A methionine in a loop of the target, major sperm protein isoform beta from Rhabditida, was the landmark of this site. In the starting complex, phenylalanines and glutamines of a 65-residue helical minibinder gathered around it. All structures and outcomes here are model predictions, and experiments might show otherwise.

Target: MAQSVPPGDINTQPGSKIVFNAPYDDKHTYHIKITNAGGRRIGWAIKTTNMRRLGVDPPCGVLDPKESVLMAVSCDTFNAATEDLNNDRITIEWTNTPDGAAKQFRREWFQGDGMVRRKNLPIEYNL

Starting binder: GVRAEMERQFRLLETERDLPGFRERAERAAVRAEEIIEEYRGDPDVVAKFRQFYFQLQFMRDEAQ

A model of the two together, with the target as the first chain:
Amino acid sequence: MAQSVPPGDINTQPGSKIVFNAPYDDKHTYHIKITNAGGRRIGWAIKTTNMRRLGVDPPCGVLDPKESVLMAVSCDTFNAATEDLNNDRITIEWTNTPDGAAKQFRREWFQGDGMVRRKNLPIEYNL
Amino acid sequence: GVRAEMERQFRLLETERDLPGFRERAERAAVRAEEIIEEYRGDPDVVAKFRQFYFQLQFMRDEAQ
């Protein structure tokens, strides 16, 4: 029932991309703010490209309407002269939680018939 | 170390998504990540990284269908 309704929007800050700045000889950590702009509780999860280079913490969670979370996004050291700088991104996926579910992330919410929405935030590496 | 091992397994899984046994290999890697989380529960950096691996491996397995 609740999961058959499309999930509402999220807002992110930054809204369109994540930017890391040189030099890349030390770990960089920034935060993005994820806000549930819809009217129903959502479960959310993060996928990244390049698991060696990119880290996220927390990788998943639950947000009530109008609730926000700060998620750390990090970039480990790498050689910008030799490694690929293109095609990195994080993807935020979210879906409505079932009515009556405890406020604790369950991966099974993404396996059901309910719609899963996605937002990509590409990574830009300034040199 | 355990992180380098998991990084190699993850890269291999990404390149072999269409090979036989992919789902089983992704599940074994997810189980391994969960074991490392428990073993290293006092190290928040390891726990955070392996939670990231764990969830992404489970989604990778589920999407393979």

That methionine, target M51, touched binder F10 on helix 1 and Q52, F53 and Q56 on helix 3. Helix 3 supplied most of the interface, continuing across the target's strands to target R107 and Q111.

## Variant 1: Q52M/F59I

With Q52M/F59I, the design ranked far lower than the start. Binder Q52 had hydrogen-bonded to target T48 and the L54 backbone, while F59 had rested on target A45, K47 and F110. The variant could not be placed reliably, and neither swap could be blamed alone.

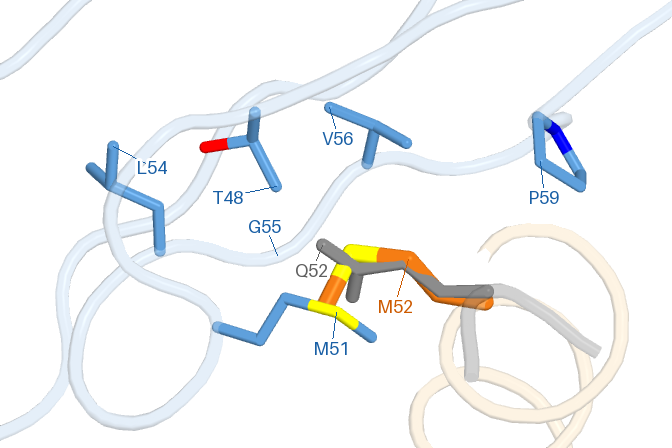
Q52M near target T48, M51 and L54, with the old side chain gray, the new one orange and target residues blue. Dashes in these pictures mark polar contacts in a single prediction; only those that persist from model to model count as bonds in the text.

## Variant 2: Q52Y/F53W

Q52Y/F53W also underperformed the start in silico by a wide margin. Both original residues had touched target M51, and no convincing pose emerged with their replacements. The larger rings may have crowded that loop while sacrificing the glutamine's hydrogen bonds.

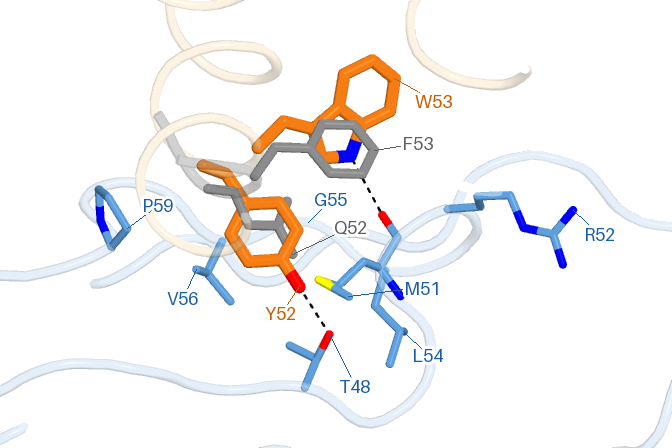
Q52Y/F53W beside target T48, M51, R52 and L54.

## Variant 3: Q52W/D62G

The modelled interaction became much weaker with Q52W/D62G. Besides replacing the amide at binder position 52, this removed the carboxylate that had formed a salt bridge with target R107 and a hydrogen bond with Q111. Glycine also tends to destabilize helices, but without a dependable pose the cause stayed open.

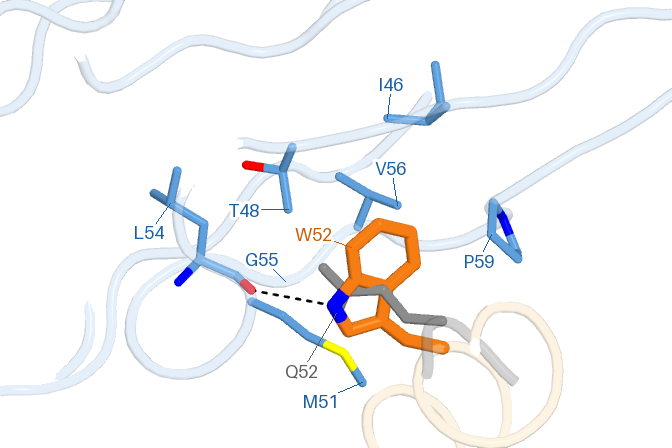
Q52W among target T48, M51, L54 and V56.

## Variant 4: F53Y/F55V

F53Y/F55V ranked higher than the start and became the running best. Binder Y53 still leaned on target M51, and the smaller V55 kept target P59 and C60 but no longer reached F105. Elsewhere, binder F59 gained contact with target R107 as Q58 lost its hydrogen bond to it. A compact residue at 55 may have let the helix settle differently, though the swaps were not tested separately.

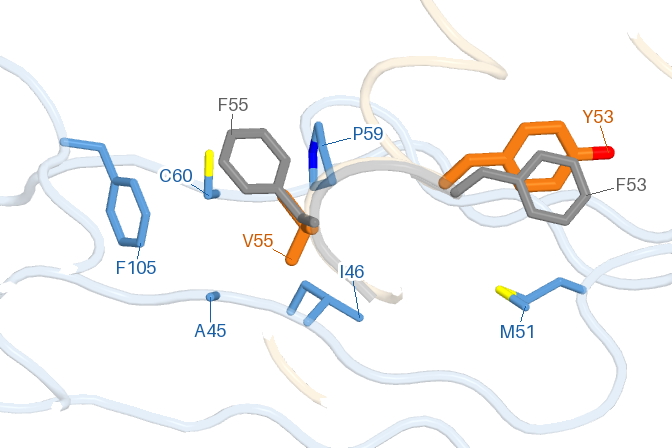
F53Y/F55V with target M51, P59, C60 and F105.

## Variant 5: Q58E

Predicted affinity rose with Q58E, and the swap was carried forward. The glutamine had lain against target R107, whereas the glutamate only grazed it. Binder D62 now nestled against R107 and Q52 regained contact with target M51, while binder R3 lost its salt bridge to target D76. Extra negative charge near the arginine plausibly helped, but direct contacts did not explain the gain.

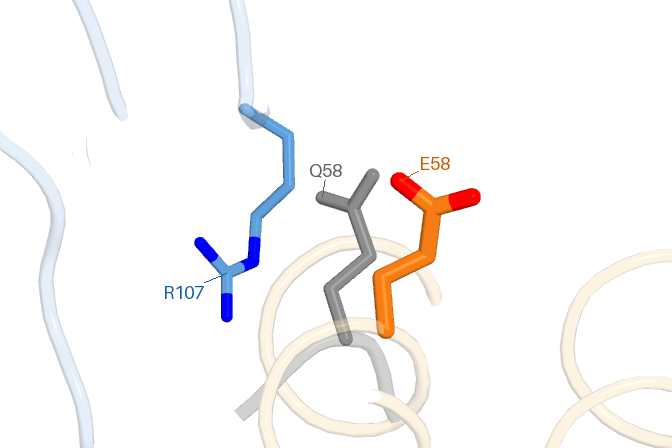
Q58E next to target R107.

## Variant 6: Q52M

On its own, Q52M ranked far below the running best. The methionine fitted against target M51, L54, G55 and V56 but could not reproduce the hydrogen bonds to T48 and the L54 backbone. New salt bridges, from binder K49 to target D76 and binder E58 to target R107, did not compensate. This spot apparently needed a polar partner for the target's backbone.

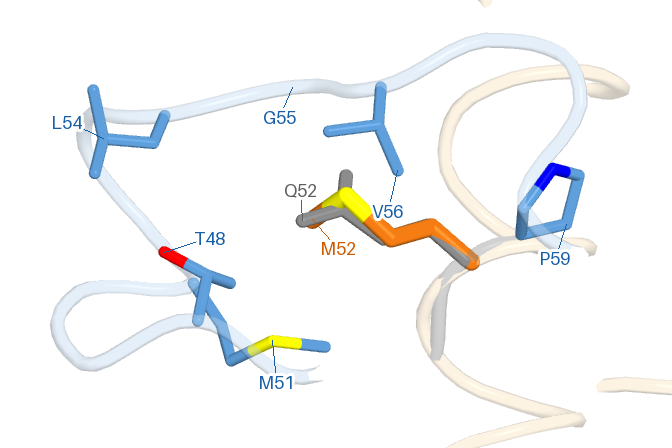
Q52M with target T48, M51, L54, G55 and V56.

## Variant 7: V55I

V55I left predicted affinity about the same, so valine stayed. Isoleucine touched the same target residues, P59 and C60, and its extra carbon found no new partner. Binder E58 gained a salt bridge to target R107 without evident benefit.

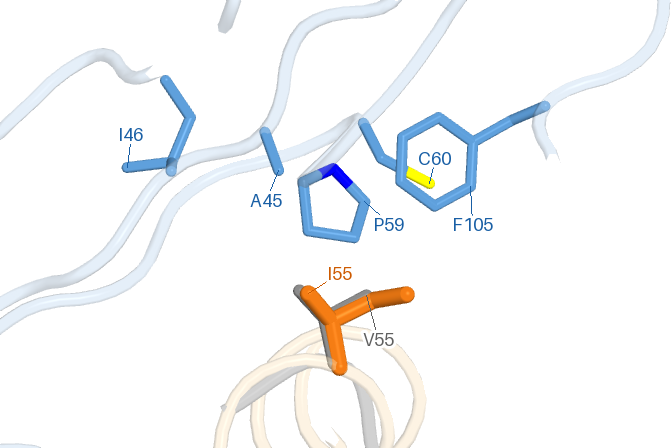
V55I near target P59, C60 and F105.

## Variant 8: R51M

The binder swap R51M made the modelled interaction much weaker. In the running best, this arginine had paired with target D57 and lain against P59; methionine kept only the proline contact. Binder F59 and D62 also lost their packing against target R107. The missing charge may have mattered, either directly or through a shift of the helix.

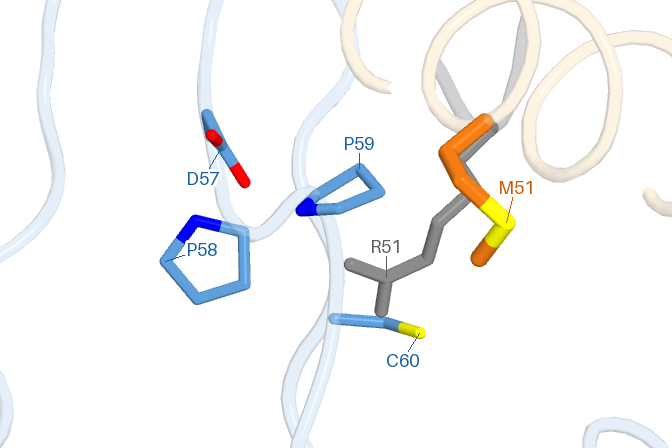
Binder R51M beside target D57, P58 and P59.

## Variant 9: K49R/R51D

K49R/R51D fell far short of the running best in silico. Binder K49 had hydrogen-bonded to the backbone of target M51 and L54, but the variant's placement was too uncertain to show what arginine did there. Aspartate at binder position 51 was a reasonable suspect, since it would repel target D57.

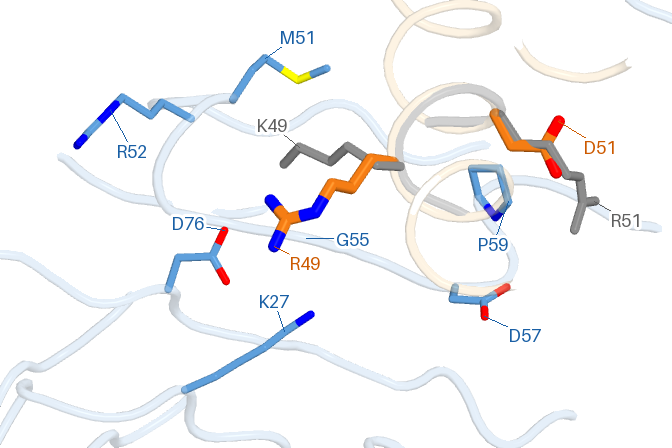
K49R/R51D laid onto the earlier design's pose, with target M51, R52, D57 and D76.

## Variant 10: A29L/E58L

The ranking hardly moved with A29L/E58L, and neither swap was kept. Binder position 29, on helix 2, had no steady contact with the target before or after. L58 lay against target R107, suggesting that a nonpolar contact could stand in for the charge. Binder Q52 lost its hydrogen bond to target T48 at no apparent net cost.

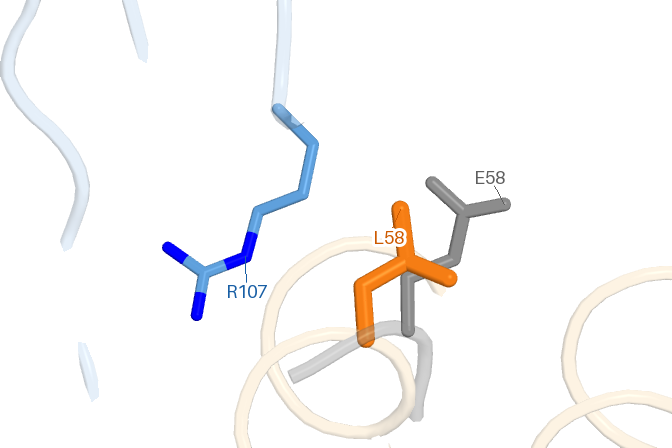
E58L next to target R107.

## Variant 11: Q52M/Q56M

Predicted affinity was far lower for Q52M/Q56M. Both methionines made contact, binder M56 covering target K47, T48 and M51, but the glutamines' hydrogen bonds to the backbone of target L54 and T48 were gone. Because Q52M alone had already been very costly, this said little about Q56M.

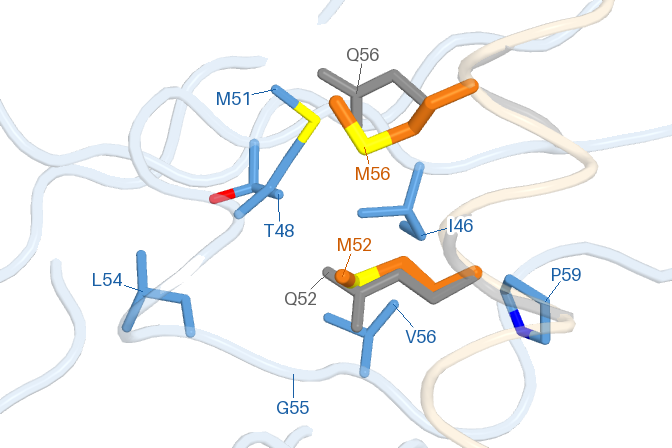
Q52M/Q56M among target T48, M51, L54 and V56.

## Variant 12: K49D

K49D sharply weakened the modelled interaction. The lysine had donated hydrogen bonds to the backbone of target M51 and L54, which a carboxylate cannot do, and no reliable pose remained. Repulsion from nearby target D76 may have added to the loss.

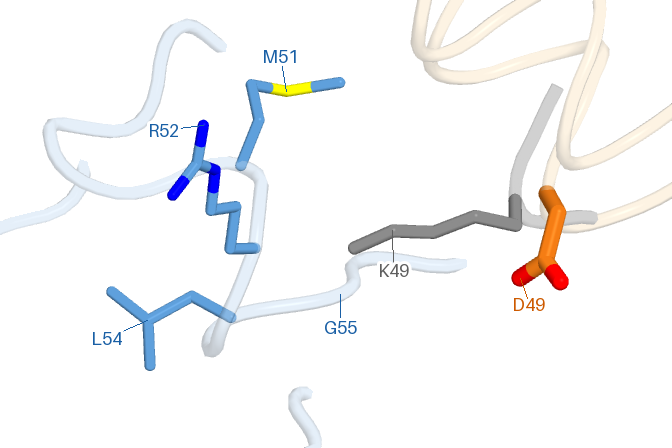
K49D near target M51, R52 and L54.

## Variant 13: K49R/F59I

K49R/F59I outperformed the running best in silico and replaced it. Binder R49 traded the lysine's partners for a hydrogen bond to the target R52 backbone and a salt bridge with D76, which binder R3 also rejoined. I59 kept target K47 and gained E93, giving up A45, R107 and F110.

Binder Q52 exchanged its hydrogen bond to target T48 for one to the V56 backbone, and binder R51 drew away from target P59, suggesting that the helix had reseated. Both swaps had appeared in much poorer variants, where their companions, Q52M and R51D, were the likelier culprits.

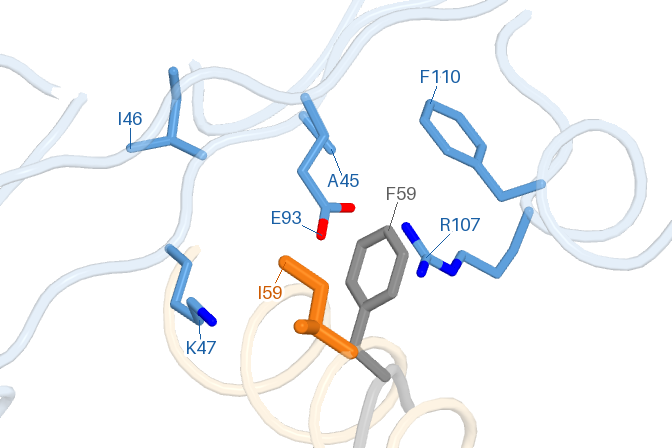
F59I with target A45, K47, E93, R107 and F110.

## Variant 14: F10H/V55E

Against the new running best, F10H/V55E ranked far lower. Binder F10 had touched target M51, and V55 had covered target P59 and C60. The variant had no trustworthy pose, perhaps because both swaps brought polar groups to nonpolar contacts, where shedding water is costly.

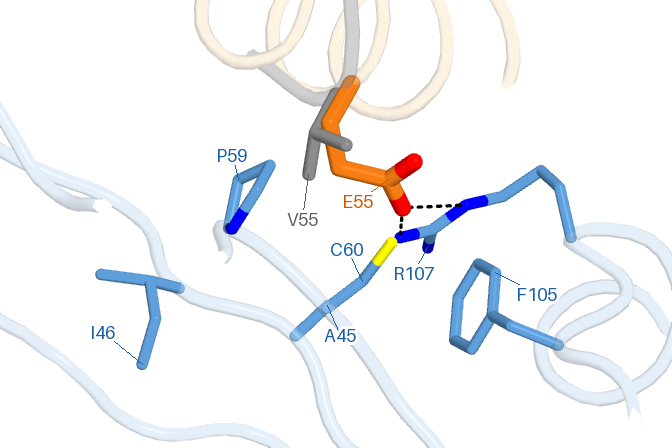
V55E near target P59, C60 and F105.

## Variant 15: R51L/I59M

A large drop in predicted affinity followed R51L/I59M. Flexible methionine replaced the branched side chain against target K47 and E93, and the complex could not be modelled with confidence. Binder R51 had by now only brushed target P59, with no D57 salt bridge, so any contribution from it may have been longer-range attraction. The contacts did not settle which swap mattered.

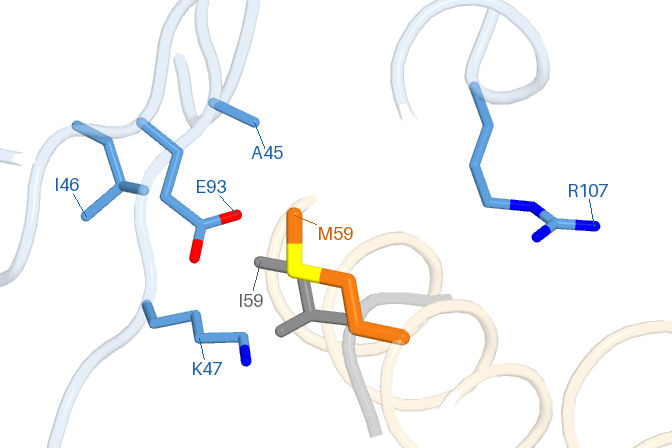
I59M beside target K47 and E93.

## Variant 16: I59F

The reversion I59F underperformed heavily in silico. Phenylalanine reached target A45, K47, F105 and F110 but lost E93. This isolated the preference for isoleucine, at least with binder R49 present. The smaller side chain probably let the helix sit better, even though the ring found aromatic neighbours.

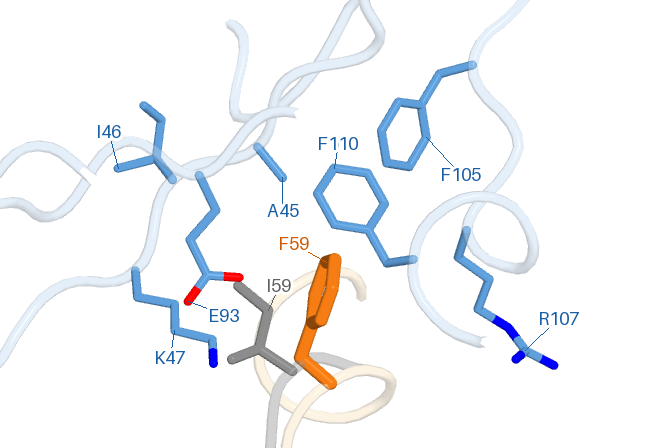
I59F with target A45, K47, E93, F105 and F110.

## Variant 17: Q56L/E63Y

Q56L/E63Y gave a far weaker modelled interaction. Leucine could not keep binder Q56's hydrogen bond to the target T48 backbone. Tyrosine removed E63's like-charge approach to target E93, but also its salt bridge with K47. No credible pose emerged, and either loss could have been responsible.

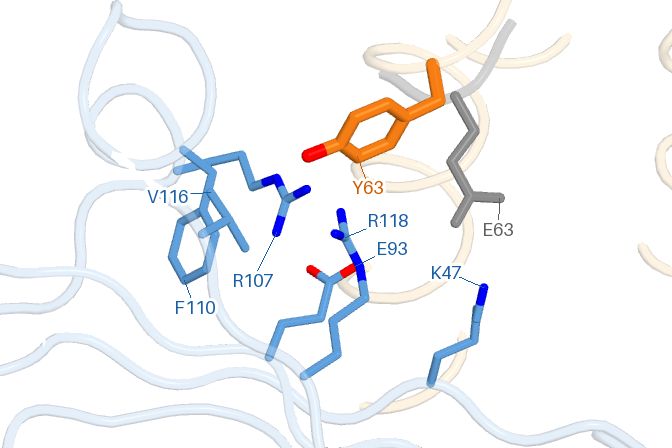
E63Y laid onto the earlier design's pose, with target K47, E93, V116 and R118.

## The final design

The overall best was variant 13, which carried K49R/F53Y/F55V/Q58E/F59I and ranked far higher than the start, with a confidently predicted interface.

Final binder: GVRAEMERQFRLLETERDLPGFRERAERAAVRAEEIIEEYRGDPDVVARFRQYYVQLEIMRDEAQ

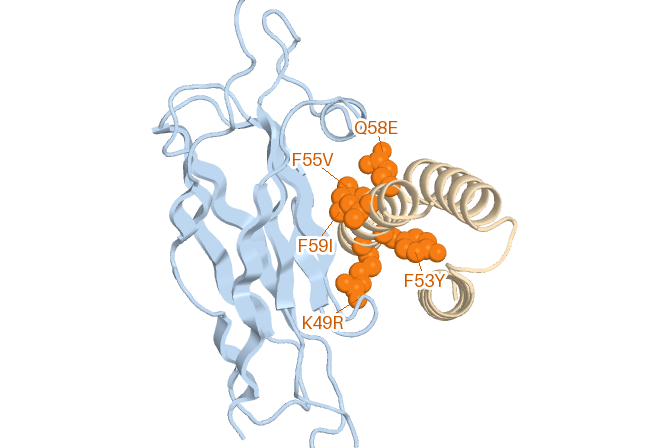
The final complex, with the target pale blue, the binder pale orange and side chains that differ from the start as orange spheres.

## What the predictions favored

The predictions favored a helix that hydrogen-bonded to the target's backbone around M51. Glutamine at binder position 52 was the clearest preference, with its bond to target L54 persisting in every running best while the one to T48 proved dispensable. Position 49 suited a positive hydrogen-bond donor, finally an arginine reaching target D76. Arginine at binder 51 was worth keeping, as was glutamine at 56, though the latter was changed only in pairs.

Compact, branched nonpolar residues did best along the middle of the helix face: valine or isoleucine at 55 against target P59 and C60, and, alongside R49, isoleucine at 59 against target K47 and E93. Binder F10 and Y53 flanked target M51. Acidic binder residues at 62 and 63 paired with target R107 and K47, though neither was tested alone, and position 58 accepted glutamate or leucine.

The changes to avoid were methionine at binder 51 or 52, negative charge at 49, and a return to phenylalanine at 59 once R49 was present. Paired swaps also argued, less firmly, against aromatic rings at 52 and acids at 51 or 55.